Interviewer: The surface in question belongs to the cupin domain of an (S)-ureidoglycine aminohydrolase from Micrococcales, and the binder is a 63-residue minibinder.

The target sequence: MNQQHHVAALRPLERDLGERSPKPTAVTDGMLEASDSLWGRAGLDVGYWECTPGRFTATRDGYTEICQILSGRVSIEVEGEAPVTLEAGDTLVMPSGWRGVWTVHETVRKLYVIVDDAPAP

The starting binder: MSKAERRARRLVSLLRHNGEPNAEEILENFLEAIGIDPEDLTDEEYQRIIDQVQEEFREKGFQ

This is the structural model for those sequences.
């Protein structure tokens, strides 16, 4: 029975993230994604996400994502910057306002933390 | 956590990863993935699902 004041997720690569569904921002036909929130509160969401190979566009408007790749391999392209390739153990931070293109080379799974921007004055 | 709550959390997470402009497509793809034909829902049933998703948004950090 899990503890009332902490949450633990064991063996994150074996976790069932639920049904995969088409990724709306995919450029490549047939890309499927799934996502499952582990824990959250107002302004903060922690969970897991996965996606099959292909290319898709992504934006983060109004929130920042900190994530760590748990399995798979992806390359990140942002206009005006050199591409970067990420594998298991690597960390990516996509600050609010971020936009770029992901190329998934091998089905990827990540731990993510999403933090909302501070409310406008 | 109930089955409905788990599904709502997963849908909210997908919306975060795809952005609000894609929300209708995300919802319909999600419903089909779990075996619900969106065309079989009445307008009232569809709106009730949207309301539940929005409630999870408010509770889990979307504003």
């Amino acid at each position: 029975m899990n503890q009332q004041h902490h949450v633990a997720a064991l063996r994150p690569l074996e976790r069932d993230l639920g049904e995969r569904s088409p990724k709306p921002t995919a450029v490549t036909d047939g890309m499927l994604e799934a996502s499952d929130s582990l824990w959250g509160r107002a302004g903060l969401d922690v969970g897991y996400w996965e996606c099959t190979p292909g290319r898709f566009t992504a934006t983060r408007d109004g929130y920042t994502e900190i994530c760590q790749i748990l399995s798979g391999r992806v390359s990140i392209e942002v206009e005006g910057e050199a591409p970067v390739t990420l594998e298991a153990g690597d960390t990516l931070v996509m600050p609010s306002g971020w936009r770029g293109v992901w190329t998934v080379h091998e089905t990827v799974r990540k731990l993510y933390v999403i933090v909302d921007d501070a409310p406008a004055p | 956590m109930s089955k409905a709550e788990r599904r709502a959390r997963r849908l909210v997470s997908l919306l975060r990863h795809n952005g609000e402009p894609n929300a209708e497509e995300i919802l319909e793809n999600f419903l089909e993935a779990i075996g619900i034909d969106p065309e079989d829902l009445t307008d009232e049933e569809y709106q009730r699902i949207i309301d539940q998703v929005q409630e999870e948004f408010r509770e889990k950090g979307f504003q």

What does that surface offer?

Designer: Strands bordered by loops, with aromatic side chains among many charged and polar ones. Every structure and outcome here is computed, and none is measured. The starting binder, our first parent sequence, has no reliable pose, so its residues have no dependable contacts.

Interviewer: The first mutant changes R to P at position 9 in helix 1, with F to I at 62 and Q to M at 63 in the tail.

Designer: It scores below the parent sequence and still finds no clear pose. Proline may disturb the helix, but the three changes cannot be separated.

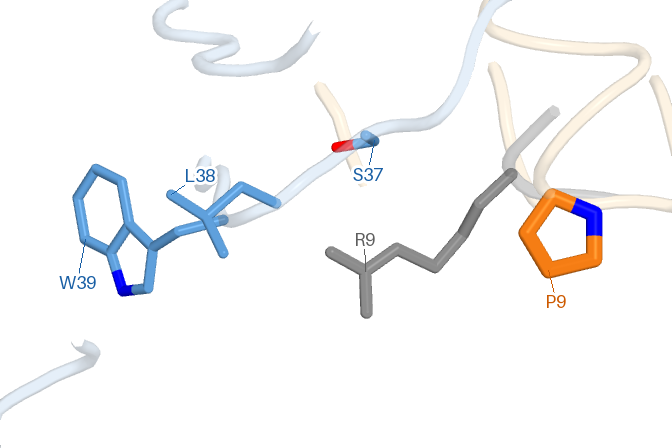
R to P at position 9 near target S37, L38 and W39, with the old side chain gray, the new one orange and target residues blue. In every panel, a dashed line is a polar contact in that particular model; some don't hold up in repeat predictions, and the text doesn't count them.

Interviewer: What about R to L at position 16, A to Y at 33 in helix 2, and Q to L at 63?

Designer: That is predicted to destabilize the complex. The added hydrophobic surface produces no settled pose, so there are no contacts to explain why.

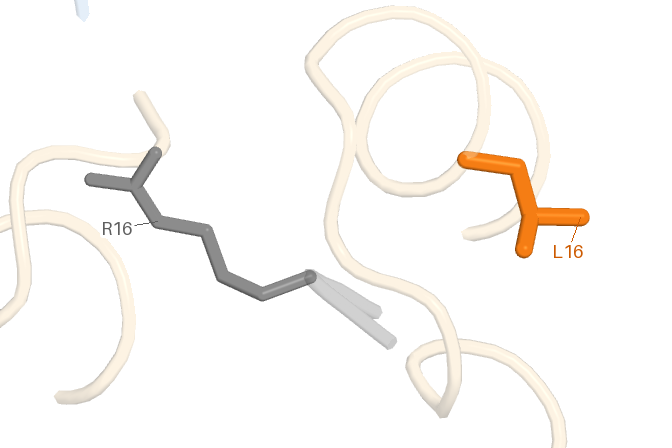
R to L at position 16, with the old binder overlaid on the new pose and no target residue close enough to draw.

Interviewer: And R to V at position 10, R to W at 16, and K to I at 60 in helix 3?

Designer: This too scores below the parent sequence, its placement still uncertain. Three positive charges go at once, and none can be singled out.

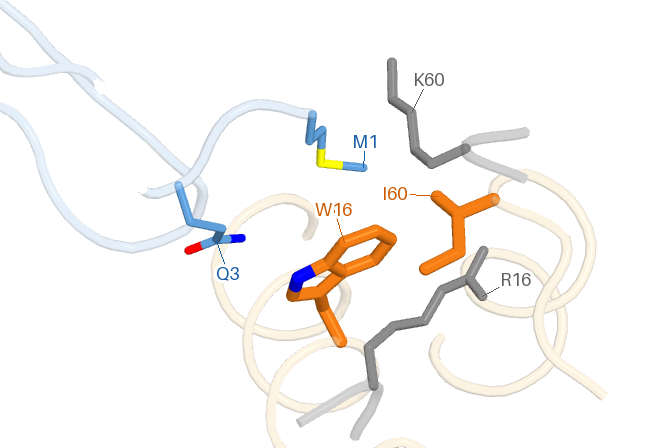
R to W at position 16 and K to I at 60, overlaid near target M1 and Q3.

Interviewer: Take R to L at position 9, N to H at 18, and E to M at 25.

Designer: These changes in the first two helices are predicted to destabilize the complex. With no trustworthy pose, the cause stays open.

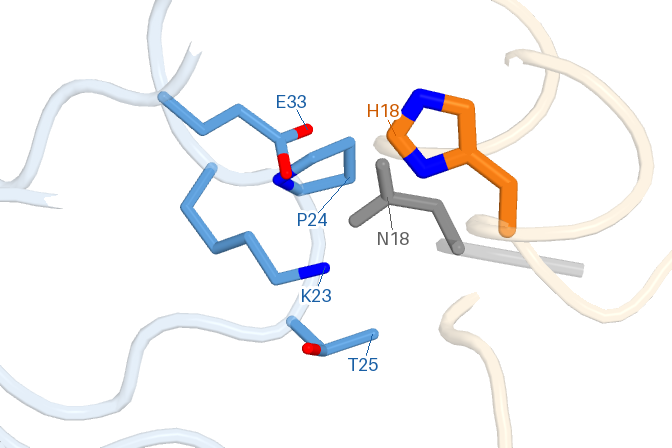
N to H at position 18 near target K23, P24, T25 and E33.

Interviewer: How about R to Q at position 10 alone?

Designer: It scores above the starting binder and becomes the parent sequence. A definite pose appears, with Q10 hydrogen bonding to the backbone of target L17. A shorter, neutral side chain probably fits against that loop more easily than arginine while still supplying a hydrogen bond.

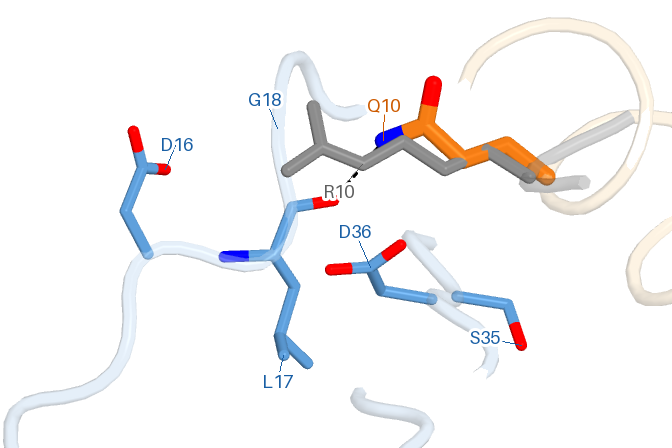
R to Q at position 10 near target D16, L17, G18, S35 and D36.

Interviewer: Next come R to K at position 9, L to P at 14, and R to S at 16. What do the old residues touch?

Designer: R9 hydrogen bonds to target S37, and L14 rests on target E33 and S35. R16 lies against target Y63 and I114, with a backbone hydrogen bond to Y63 and a salt bridge to D116. The mutant scores far below the parent sequence, and the pose dissolves. A proline inside the helix and the loss of arginine's reach are both plausible causes.

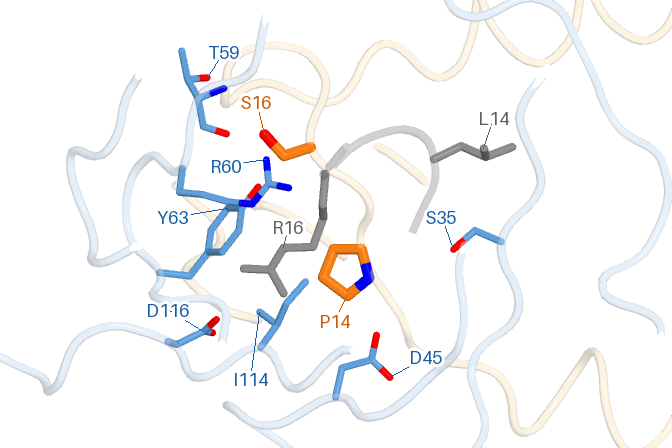
R to S at position 16 and L to P at 14, overlaid near target S35, Y63, I114 and D116.

Interviewer: What does H to Q at position 17 do?

Designer: H17 sits against target W49 and Y112, hydrogen bonds to K110, and makes a backbone hydrogen bond with K23. The change is predicted to destabilize the complex greatly, leaving no reliable pose. In this parent sequence, the ring's fit against the aromatics may be something glutamine cannot replace.

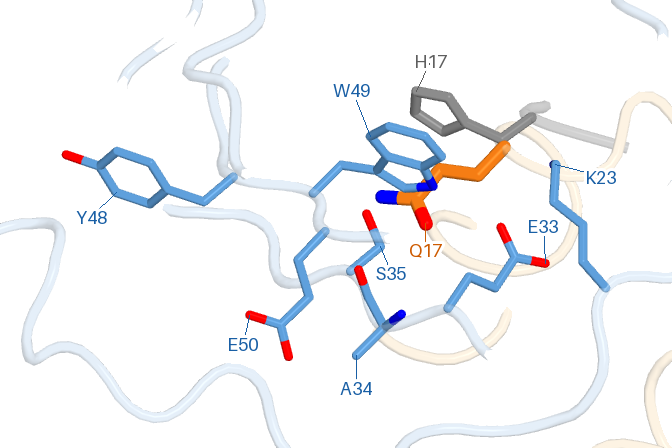
H to Q at position 17, overlaid near target K23, E33, S35 and W49.

Interviewer: And N to P at position 29?

Designer: From helix 2, N29 touches target P22 and hydrogen bonds to its backbone. The mutant scores below the parent sequence and has no firm placement. Proline cannot donate that bond, and it may also bend the helix.

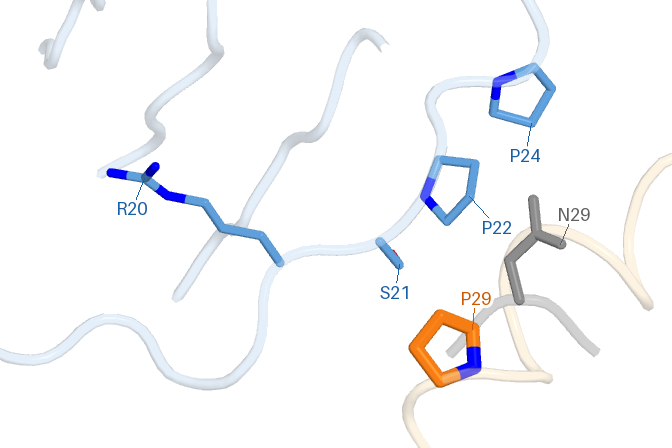
N to P at position 29, overlaid near target R20, S21, P22 and P24.

Interviewer: Suppose we combine H to V at position 17, N to R at 29, and F to S at 30.

Designer: H17 and N29 hold the contacts just described, while F30 only grazes target S21. The result scores far below the parent sequence, without a dependable pose. Valine has no side-chain group to bond with target K110, which may contribute, though the other changes share suspicion.

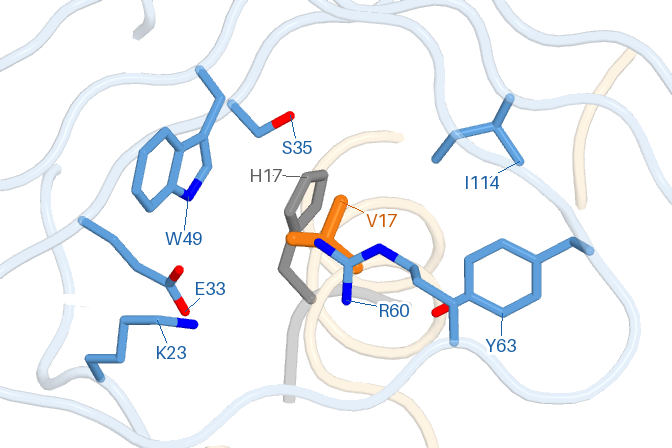
H to V at position 17 near target K23, W49, R60 and Y63.

Interviewer: What of R to A at position 7, F to W at 30, and I to E at 34?

Designer: R7 forms a salt bridge with target E19, I34 leans on that same glutamate, and F30 skims S21. Together the changes are predicted to destabilize the complex, and the pose is lost. Removing a positive partner from E19 while putting a negative charge beside it is a likely reason.

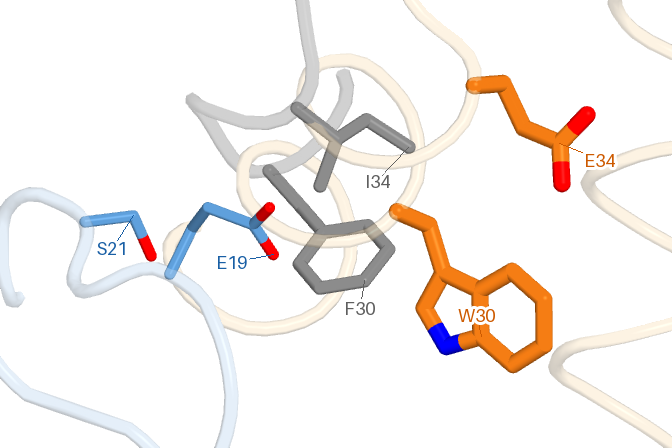
I to E at position 34 and F to W at 30, overlaid near target E19 and S21.

Interviewer: Then E to D at position 25, N to L at 29, and G to A at 61?

Designer: E25 lies against target P24, N29 bonds to the backbone of target P22, and G61 has no lasting contact. This mutant scores far below the parent sequence, with no convincing pose. Leucine lacks asparagine's amide, so that bond may matter, but the change is not isolated.

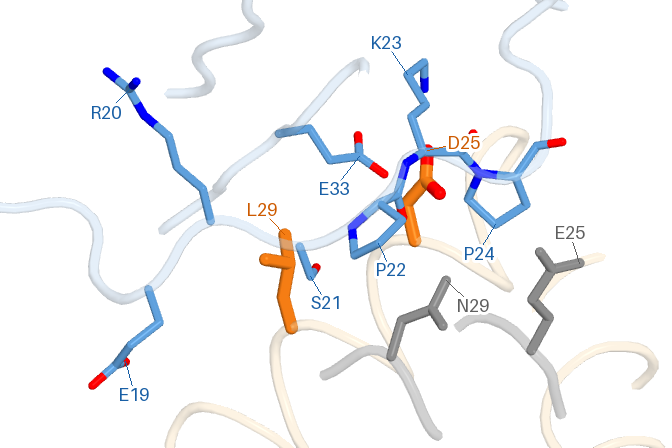
N to L at position 29 and E to D at 25, overlaid near target S21, P22, K23 and P24.

Interviewer: How does L to H at position 14 fare?

Designer: L14 is the leucine resting on target E33 and S35. A large destabilization of the complex is predicted, and no clear pose survives. Although those neighbors are polar, the spot seems to need leucine's shape and nonpolar surface, which also fits the earlier proline result.

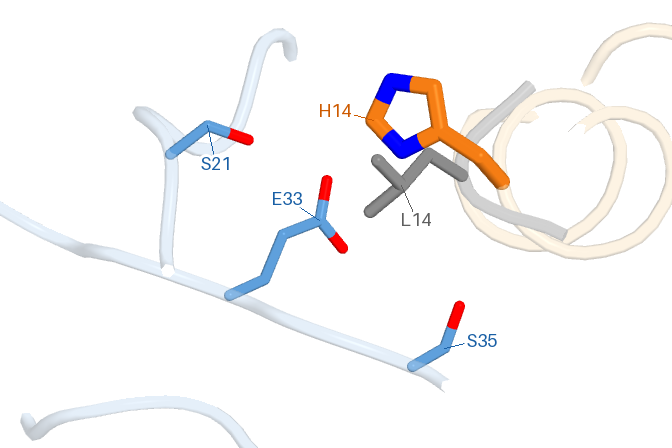
L to H at position 14 near target S21, E33 and S35.

Interviewer: Consider R to M at position 9, I to M at 34, and Q to Y at 63.

Designer: R9 bonds to target S37, I34 touches target E19, and Q63 has no regular partner. The mutant scores below the parent sequence, and its placement becomes uncertain. Methionine cannot reproduce arginine's hydrogen bonding, which may be part of the cost.

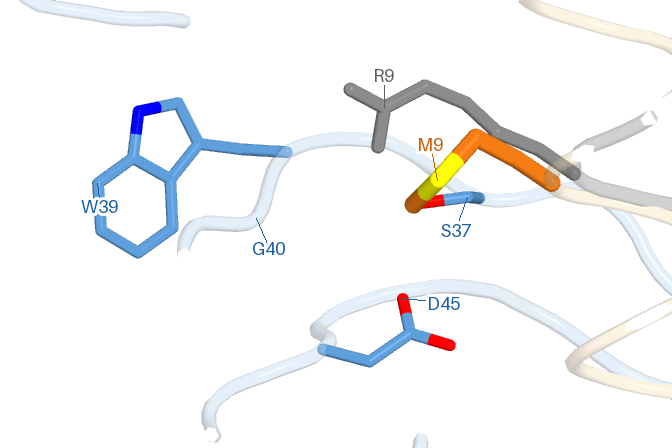
R to M at position 9 near target S37, W39, G40 and D45.

Interviewer: Now V to W at position 12, H to Q at 17, and P to E at 21, in the loop after helix 1.

Designer: Neither V12 nor P21 holds a steady target contact, while H17 sits among target W49, Y112 and K110. This combination scores far above the parent sequence and replaces it. The pose shifts, and Q17 lies against W49 while hydrogen bonding to target R60, E65 and K110. Binder R9 trades target S37 for the backbone of L38, and binder S13 gains contact with S35 and a bond to the backbone of D36.

Interviewer: Why does glutamine behave differently here?

Designer: Its amide both donates and accepts hydrogen bonds, which suits that cluster of mixed charges, but it apparently needs one or both of the other changes to get there. W12 has no steady contact and E21 only brushes target T59, so their contacts do not reveal how they help.

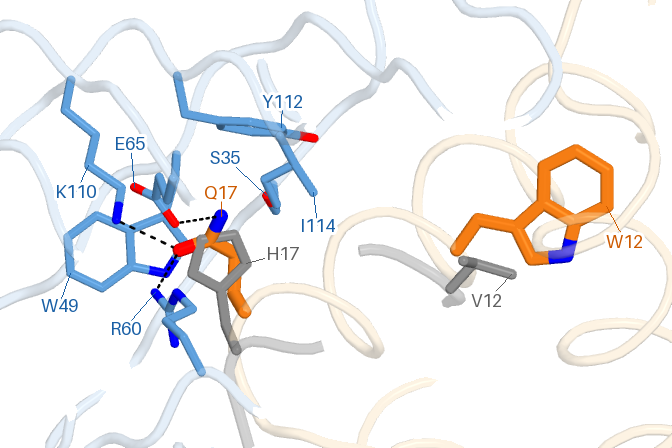
H to Q at position 17 and V to W at 12 near target W49, R60, E65, K110 and Y112.

Interviewer: What happens with R to K at position 7?

Designer: R7 still has its salt bridge to target E19. Lysine is predicted to destabilize the complex severely, with no reliable pose left. The charge is the same, so arginine's longer reach and forked hydrogen-bonding tip probably matter.

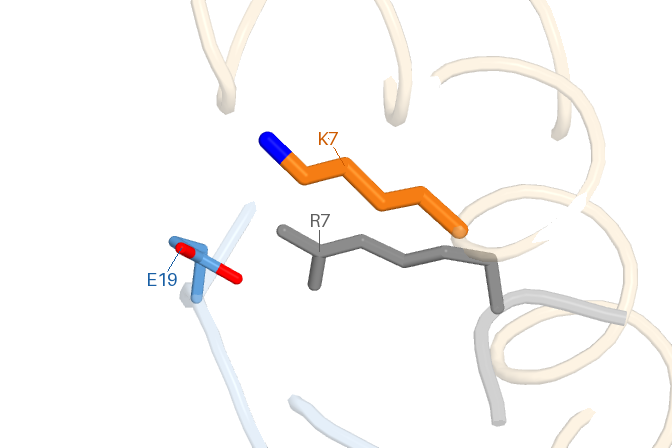
R to K at position 7, overlaid near target E19.

Interviewer: And L to F at position 11, E to L at 25, and P to S at 38?

Designer: Of these, only E25 steadily touches the target, at P24. The mutant scores far below the parent sequence and loses its pose. That contact could be responsible, but so could altered packing or loop shape within the binder.

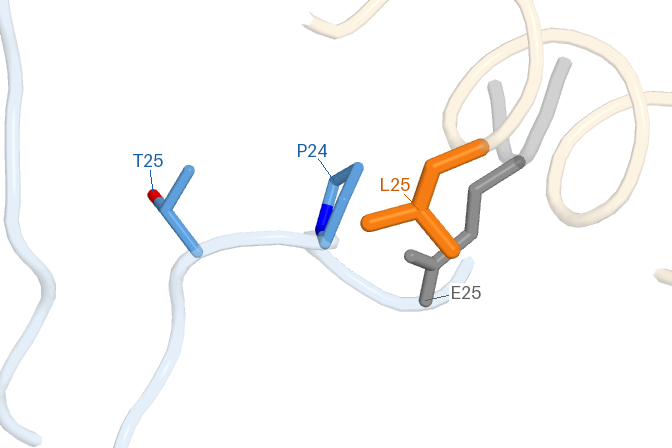
E to L at position 25, overlaid near target P24 and T25.

Interviewer: What about I to V at position 26, E to G at 39, and Q to E at 52?

Designer: I26 rests on target P24, while E39 in a loop and Q52 in helix 3 have no consistent target contact. The trio is predicted to stabilize the complex and is carried forward. V26 now only just reaches P24, and the other two still lack partners, so the contacts do not explain the gain.

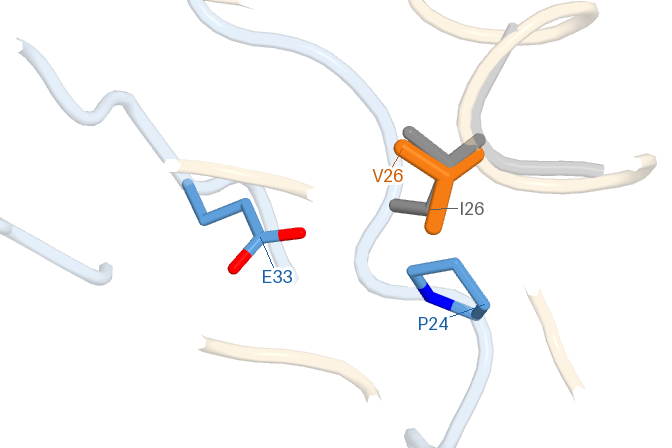
I to V at position 26 near target P24 and E33.

Interviewer: Which design comes out best overall?

Designer: That one, which scores far above the start and has a confidently predicted interface. It carries Q10, W12, Q17, E21, V26, G39 and E52.

Its sequence: MSKAERRARQLWSLLRQNGEENAEEVLENFLEAIGIDPGDLTDEEYQRIIDEVQEEFREKGFQ

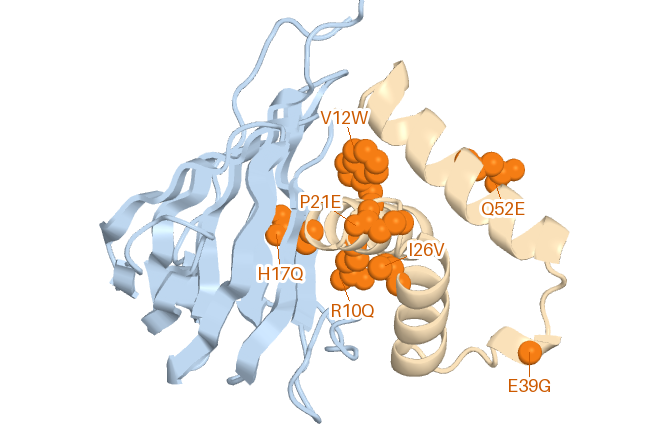
The whole final complex, with the target pale blue, the binder pale orange and side chains that differ from the start as orange spheres.

Interviewer: So what does this target want from a binder?

Designer: The predictions favor an interface carried by helix 1. Single changes support arginine at position 7 for target E19, glutamine at 10 for the backbone of L17, and leucine at 14 against E33 and S35. Glutamine at 17 suits target R60, E65 and K110, but is favored only in the company of W12 and E21, which in the final model hydrogen bond to target D45 and T59.

With less direct evidence, the model also uses binder R6 and R16 for salt bridges to target D36 and D116, and binder R9, S13 and N18 for hydrogen bonds. Helix 2 adds E25 against target P24 and N29 bonding to the backbone of P22, while binder F62 lies on target W39.

The predictions argue against proline in the contacting stretches of helix, a negative charge beside target E19, and hydrophobic replacements for the hydrogen-bonding residues, though most of that evidence comes from combined changes. They also warn against assuming that lysine can stand in for arginine at position 7.